Redesigning an antibody Fv against an Ochrophyta dynein light chain

Target, dynein light chain from Ochrophyta (possibly one domain of it): MAEESTSEEKEVSRKVCLHRVEVPVAIKDAAILAADAAMDKYSTEKDVATDLKRIFDVAYGGTWHCVVGANYGSSITHQTTSLLFFQLDQAHVLIFCSDTPSKC
Starting binder, an antibody Fv with heavy and light variable domains: VH: EVQLQQSGPELEKPGASVKISCKASGYISTRDVFNWVKQSNGKSLEWIGNIILILNSISYNQKFKGRATLTVDKSSSTAYMQLKSLTSEDSAVYYCARLILGPNSPDYWGQGTTLTVSS VL: DIQMTQSPASLSASVGETVTITCRASKNINDYLAWYQQKQGKSPQLLVYNADNLAEGVPSRFSGSGSGTQFSLKINSLQPEDFGSYYCQHFYYGALTFGGGTKLEIK

The target belongs to the family of small subunits found in dynein motor complexes. Every structure, contact and ranking described here was computed; none was measured in a laboratory. Binder residues carry the prefix H: or L: for heavy or light chain, and residues without a prefix belong to the target. Antibody numbering simply counts along each chain.

The site combines two helical stretches with nearby loops. One helix offers small and greasy side chains: Ala30, Leu33, Ala34 and Ala37. The other runs from Asp51 through Arg54, Ile55, Asp57 and Val58 to Tyr60, mixing charge with grease, and leads into a loop at Gly61 and Gly62. In the starting model, H:Arg31 formed a salt bridge with Asp51, H:Leu55 covered Ala59 and Tyr60, H:Leu101 sat against Val58, and L:Tyr32 contacted Arg54 and Asp57. Each variant below was built on the best design so far, which at first was the starting design.

The first mutation was H:T30R, in CDR-H1. H:Thr30 had no steady contact with the target. The variant ranked about level with the starting design, which stayed the best design so far. The new arginine lay against Leu33, and H:Ile54 picked up Ala34 as the pose shifted. These added contacts brought no clear predicted benefit, perhaps because a charged side chain gains little beside a greasy leucine.

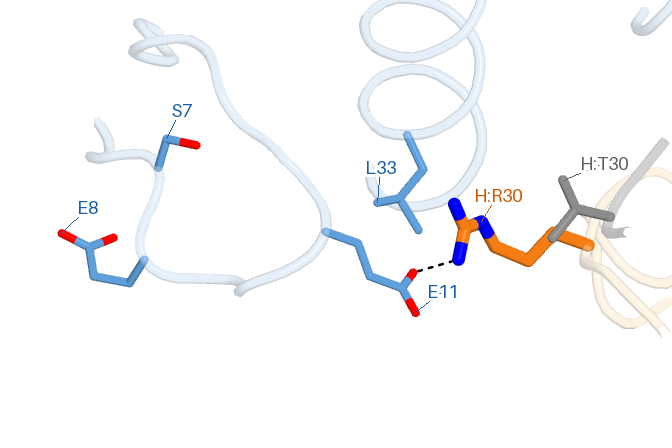
H:T30R, with the old side chain in gray, the new one in orange and target residues Ser7, Glu8, Glu11 and Leu33 in blue. These views use one predicted model apiece and draw its polar contacts as dashes; the discussion ignores those that don't recur across predictions.

Next came H:R31M+N56K+L101W, spread over all three heavy-chain CDRs. H:Arg31 paired with Asp51 and touched Ile55, H:Asn56 had only a slight contact with Glu3, and H:Leu101 sat against Val58. Together the mutations were predicted to destabilize the complex, so none was kept. The new side chains could not be placed reliably, so no new contacts can be read. Methionine cannot replace arginine's charge opposite Asp51, a plausible part of the loss, but the three effects cannot be separated.

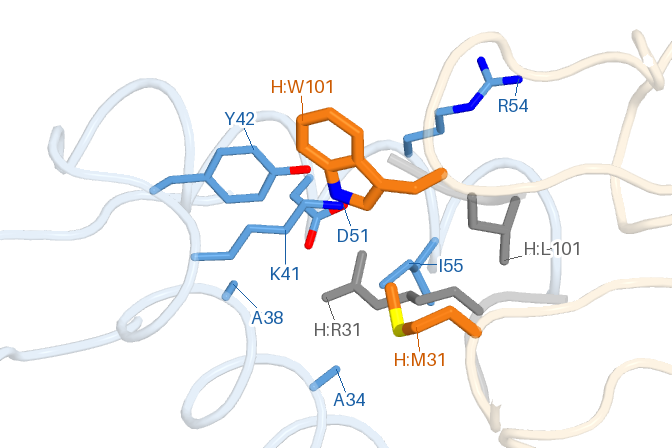
H:R31M and H:L101W laid onto the earlier design's pose, near target residues Ala34, Ala38, Lys41, Tyr42, Asp51, Arg54 and Ile55.

In CDR-L3, L:Y93G removed a whole aromatic side chain, one that had rested on Tyr60. The modelled interaction became much stronger, and this variant became the best design so far. The backbone of L:Gly93 now hydrogen-bonded with the backbone of Asp57 and Val58. The pose shifted, and L:Tyr92 gained contact with Asp57 and a hydrogen bond to the backbone of Gly62, while H:Arg31 gained one to the backbone of Ala34. Losing the bulk probably let the two backbones come close.

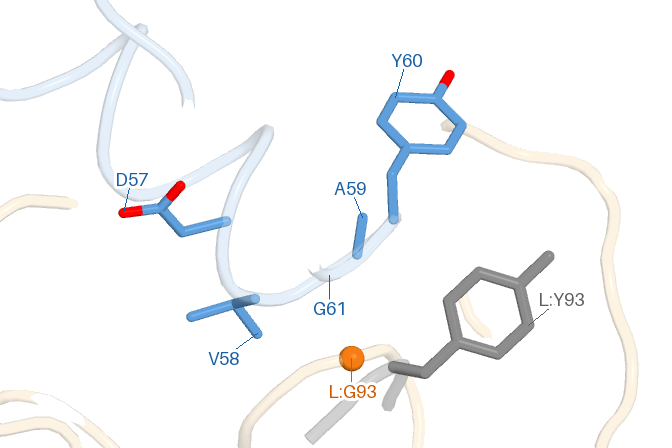
L:Y93G beside target residues Asp57, Val58, Ala59, Tyr60 and Gly61.

With L:Gly93 in place, H:T30F put an aromatic ring at a CDR-H1 position where threonine still had no steady contact. Predicted affinity was essentially unchanged, and the mutation was not carried forward. The phenylalanine did reach Leu33, Ala34 and Ala37, a sensible greasy match, so the contacts alone do not explain the lack of gain.

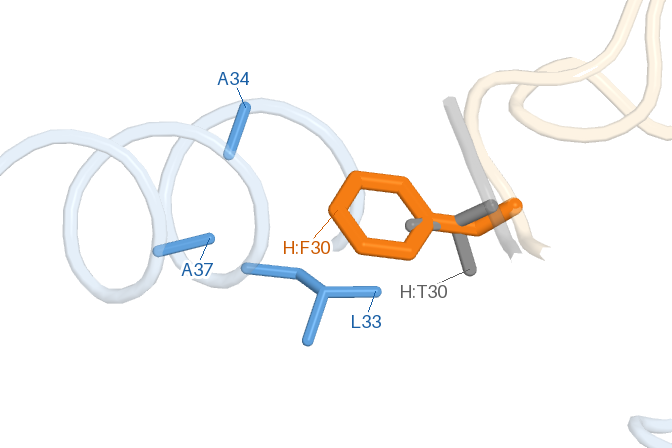
H:T30F against target residues Leu33, Ala34 and Ala37.

H:L101R changed the CDR-H3 leucine that now touched both Ile55 and Val58. It ranked far worse and was dropped. The arginine had no reliable modelled position. A likely reason is that a charged side chain is poorly suited to the greasy surface leucine had covered.

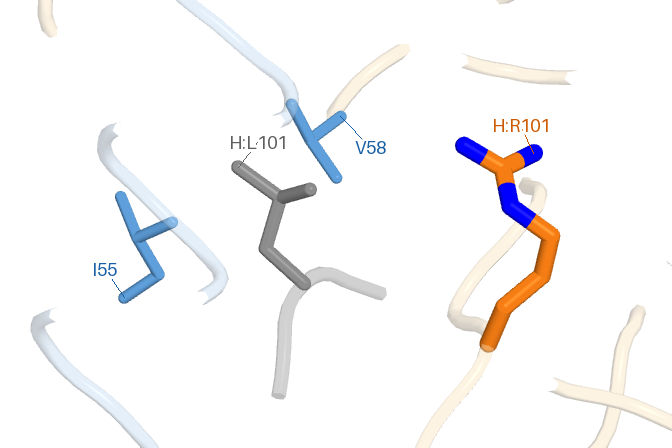
H:L101R laid onto the earlier design's pose, near target residues Ile55 and Val58.

Attention moved to CDR-L1 with L:Y32K. L:Tyr32 had spanned Arg54, Asp57 and Val58 and hydrogen-bonded to Asp57. The variant was expected to be a weaker binder, and tyrosine stayed. Lysine did form a salt bridge with Asp57, but it also sat near the like-charged Lys53 and lost tyrosine's contacts with Arg54 and Val58. In the shifted pose, L:Asp31 lost its salt bridge with Arg54 and L:Tyr92 lost its contacts with Asp57 and Gly62, despite small gains by H:Ile54 and H:Ser105. One new ion pair apparently did not make up for the lost aromatic surface.

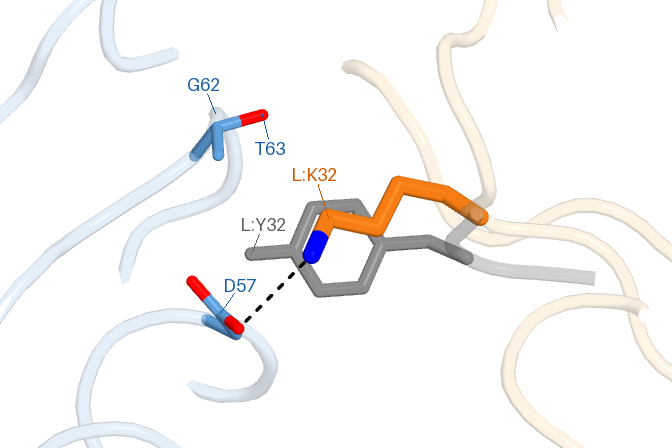
L:Y32K with the old binder laid onto the new pose, near target residues Asp57, Gly62 and Thr63.

At the same position, L:Y32Q offered a polar side chain without charge in place of the tyrosine contacts just described. This too was predicted to destabilize the complex, and it was not kept. Glutamine hydrogen-bonded to the backbone of Gly62 but no longer covered Arg54, Asp57 or Val58. The same neighboring contacts of L:Asp31 and L:Tyr92 disappeared, while scattered new ones formed at Ala59, Thr63 and Asp99. Again, the loss of the aromatic ring is the simplest explanation.

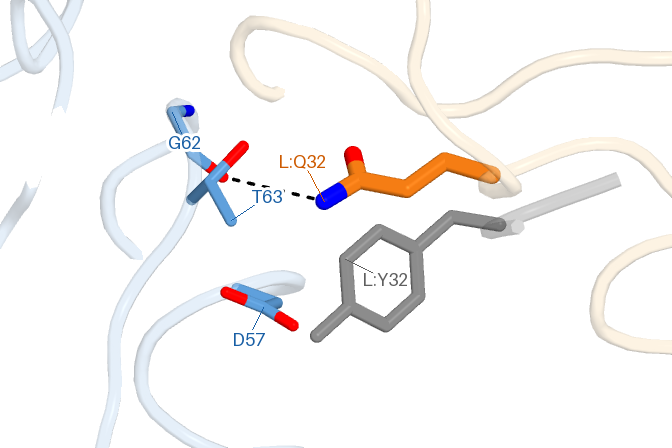
L:Y32Q with the old binder laid onto the new pose, near target residues Asp57, Gly62 and Thr63.

Back in CDR-H1, H:R31I tested a greasy side chain where arginine bridged to Asp51, touched Ile55 and hydrogen-bonded to the backbone of Ala34. Predicted affinity fell, and arginine remained. Isoleucine made no steady contact of its own. It cannot pair with Asp51, which probably accounts for much of the loss.

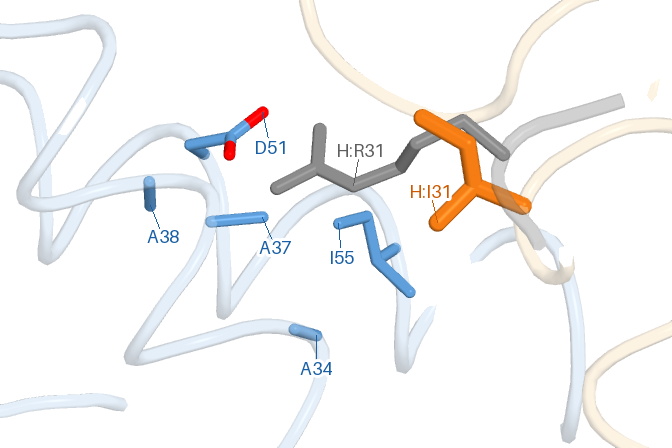
H:R31I near target residues Ala34, Ala37, Ala38, Asp51 and Ile55.

H:P103W enlarged a CDR-H3 residue that touched Tyr42 and Asp51. The result was a near tie, so proline stayed. Tryptophan spread over Thr50, Asp51 and Arg54, and its backbone hydrogen-bonded to Asp51. The added surface is plain in the model, yet the contacts do not show why it counted for so little.

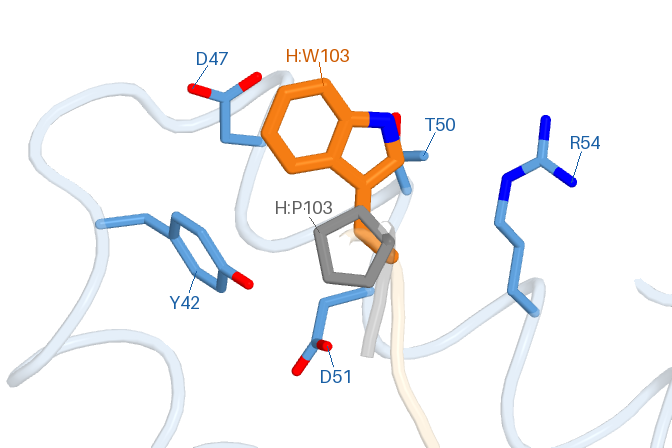
H:P103W near target residues Tyr42, Asp47, Thr50, Asp51 and Arg54.

Three light-chain mutations were then combined as L:D31E+Y32F+Y92W. L:Asp31 bridged to Arg54, L:Tyr32 made its usual contacts with Arg54, Asp57 and Val58, and L:Tyr92 touched Asp57 and hydrogen-bonded to the backbone of Gly62. The trio ranked worse and was set aside. L:Glu31 ended near the like-charged Asp57, L:Phe32 kept only contact with Asp57, and L:Trp92 had just a marginal contact with Gly62. The backbone hydrogen bonds of L:Gly93 were also lost. Phenylalanine lacks the hydroxyl that tyrosine offers, but the share of each mutation is unknown.

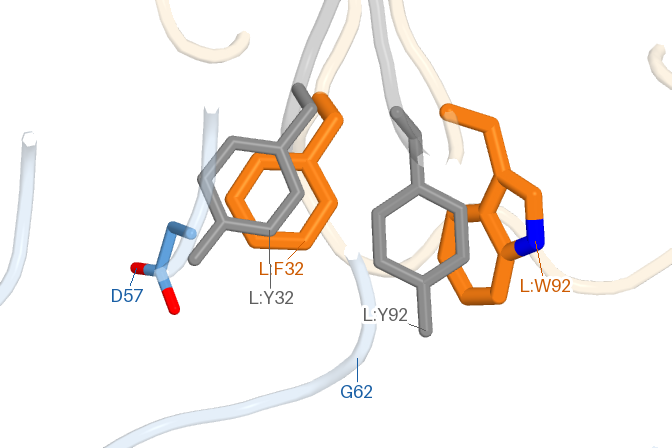
L:Y32F and L:Y92W with the old binder laid onto the new pose, near target residues Asp57 and Gly62.

H:R31K+I54L+L55I made three conservative swaps in CDR-H1 and CDR-H2. H:Arg31 had the contacts already described, H:Ile54 touched Ala30, and H:Leu55 covered Ala59 and Tyr60. The combination was predicted to stabilize the complex, and all three mutations were carried forward. Lysine kept the salt bridge with Asp51 but not arginine's other contacts, while the two CDR-H2 residues kept theirs. The gain is therefore not visible in the contacts, and it belongs to the group rather than to any one member.

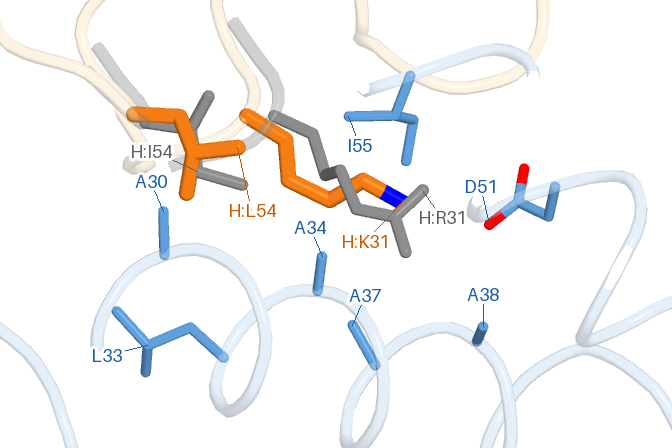
H:R31K and H:I54L near target residues Ala30, Leu33, Ala34, Ala37, Ala38, Asp51 and Ile55.

One of those swaps was then reversed alone: H:I55L, at the CDR-H2 residue covering Ala59 and Tyr60. The modelled interaction became far weaker, so isoleucine stayed. Leucine held on to Tyr60 but lost Ala59. The two side chains are equally greasy, so their different shapes probably matter here.

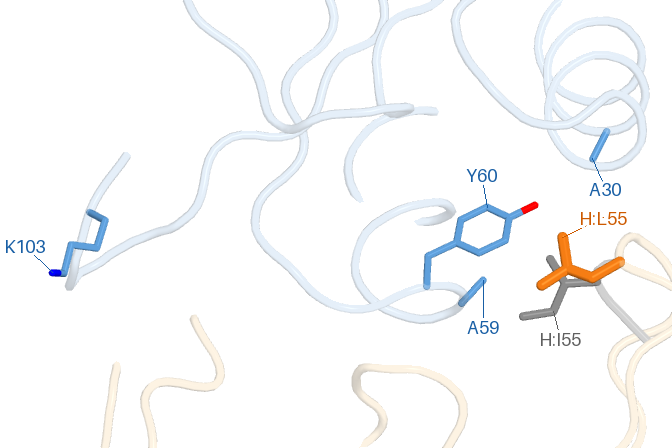
H:I55L near target residues Ala30, Ala59, Tyr60 and Lys103.

H:P103H returned to CDR-H3, where proline no longer had a steady contact. The ranking barely moved, and proline was retained. Histidine formed a hydrogen bond to Lys41, which evidently added little in the prediction.

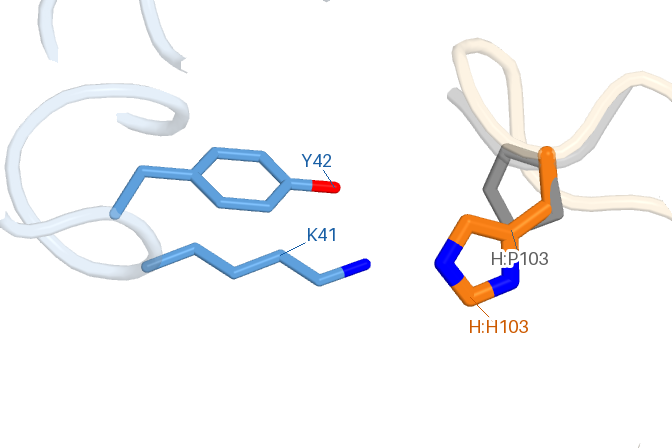
H:P103H near target residues Lys41 and Tyr42.

H:L101A trimmed the CDR-H3 leucine, which now sat against Ile55. The variant was expected to be a much weaker binder and was rejected. Alanine made only a faint contact with Arg54. The pose shifted, and H:Ile55 gave up Ala59 and Tyr60 for Ala30, while H:Leu54 moved from Ala30 to Leu33 and Ala34. The small side chain probably fills too little of the greasy space.

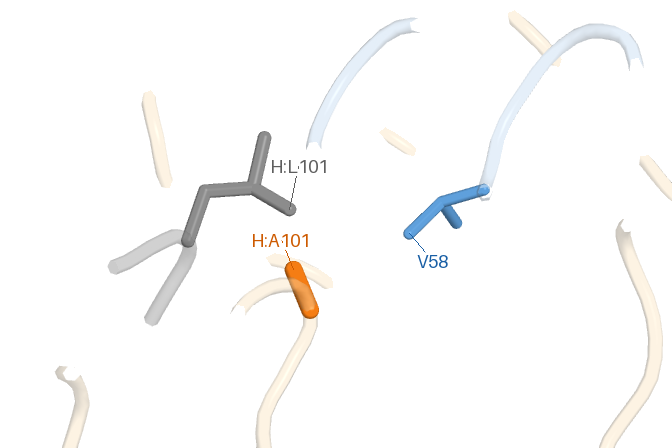
H:L101A with the old binder laid onto the new pose, near target residue Val58.

H:L54I reversed another of the grouped swaps, in CDR-H2, where leucine lay against Ala30. It ranked worse, and leucine was kept. Isoleucine touched Ala30 as well, so the listed contacts do not explain the drop.

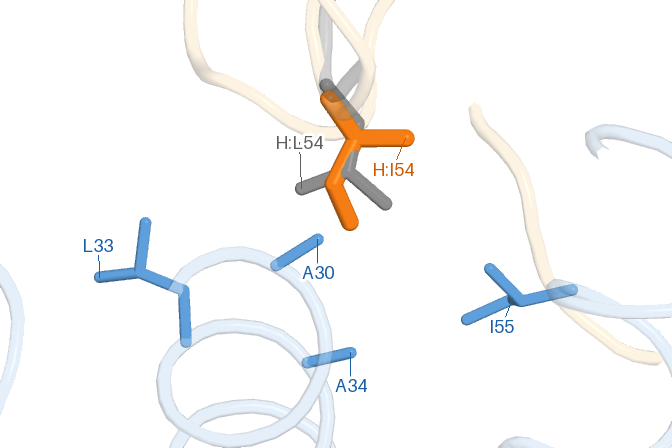
H:L54I near target residues Ala30, Leu33, Ala34 and Ile55.

H:T30F was tried again, now on the changed heavy chain, where H:Thr30 touched Glu9. This time predicted affinity rose, and the mutation was carried forward into a new best design so far. Phenylalanine lay against Lys10, Leu33 and Ala37. The ring suits the greasy helix face, though its earlier neutral result shows that the benefit depends on the surrounding design.

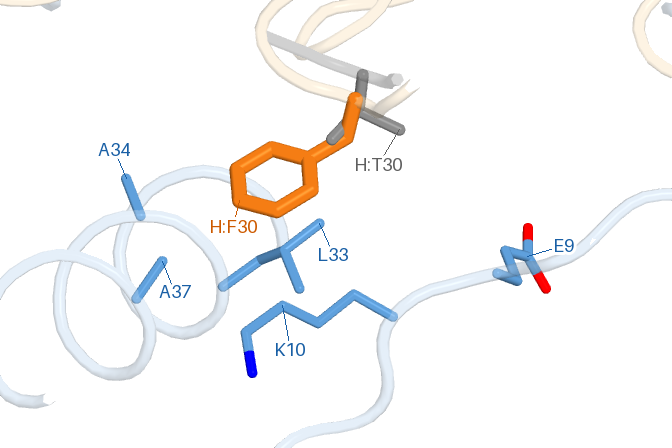
H:T30F near target residues Glu9, Lys10, Leu33, Ala34 and Ala37.

H:F30N+L101Y combined with L:N50W changed three CDRs at once. H:Phe30 covered Lys10, Leu33 and Ala37, H:Leu101 touched Ile55, and L:Asn50, in CDR-L2, contacted and hydrogen-bonded to Arg54. The set was predicted to weaken the complex and was not adopted. H:Asn30 hydrogen-bonded to Glu11, H:Tyr101 found no steady contact, and L:Trp50 still touched Arg54 but without the hydrogen bond. The shifted pose also lost the salt bridge between H:Lys31 and Asp51. Less greasy contact may have contributed, but the mutations cannot be judged separately.

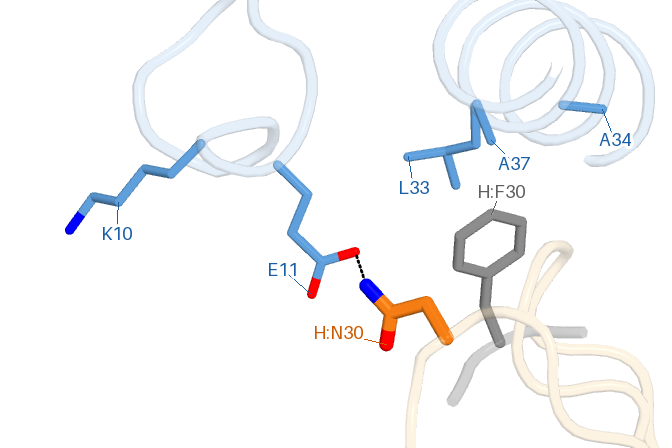
H:F30N near target residues Lys10, Glu11, Leu33, Ala34 and Ala37.

The best design overall is therefore the one that carries L:Y93G, H:R31K+I54L+L55I and H:T30F. It ranked far better than the starting design.

Best design, heavy and light variable domains: VH: EVQLQQSGPELEKPGASVKISCKASGYISFKDVFNWVKQSNGKSLEWIGNIILLINSISYNQKFKGRATLTVDKSSSTAYMQLKSLTSEDSAVYYCARLILGPNSPDYWGQGTTLTVSS VL: DIQMTQSPASLSASVGETVTITCRASKNINDYLAWYQQKQGKSPQLLVYNADNLAEGVPSRFSGSGSGTQFSLKINSLQPEDFGSYYCQHFYGGALTFGGGTKLEIK

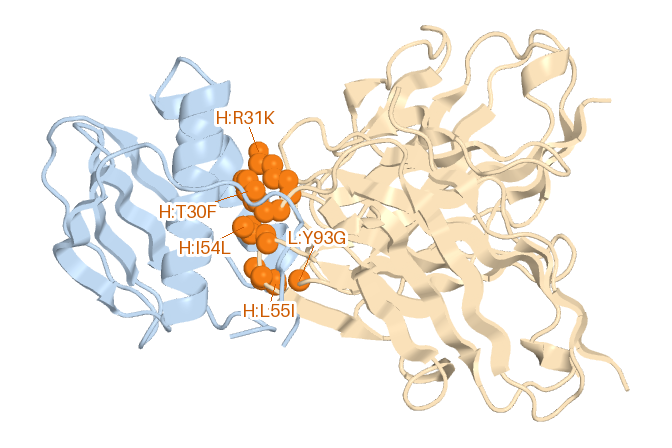
The whole modelled complex, with the target in pale blue, the binder in pale orange and the side chains that differ from the start as orange spheres.

For this target, the predictions favor a greasy heavy-chain surface, a positive charge facing Asp51, and a light chain that comes close to the second helix. H:101 wants leucine: alanine and arginine each cost a great deal alone, and tryptophan and tyrosine appeared only in losing groups. H:55 favors isoleucine and H:54 leucine in the improved design, even though the alternatives are just as greasy. H:30 can hold phenylalanine against Leu33 and Ala37, with a benefit that depends on context. H:31 should stay positively charged; isoleucine did worse there, while lysine's advantage over arginine was never isolated. On the light chain, L:32 favors tyrosine, which combines an aromatic ring with a hydrogen bond to Asp57, and neither lysine nor glutamine replaced it. L:93 favors glycine over tyrosine, allowing backbone hydrogen bonds to Asp57 and Val58. L:Asp31, L:Asn50 and L:Tyr92 make fitting contacts and are reasonable to keep, though they were changed only in groups. H:103 tolerated proline, tryptophan and histidine about equally, so it offers little leverage. The main things to avoid are charge or lost bulk at H:101, bulk at L:93, and trading the ring at L:32 for a single polar or charged contact.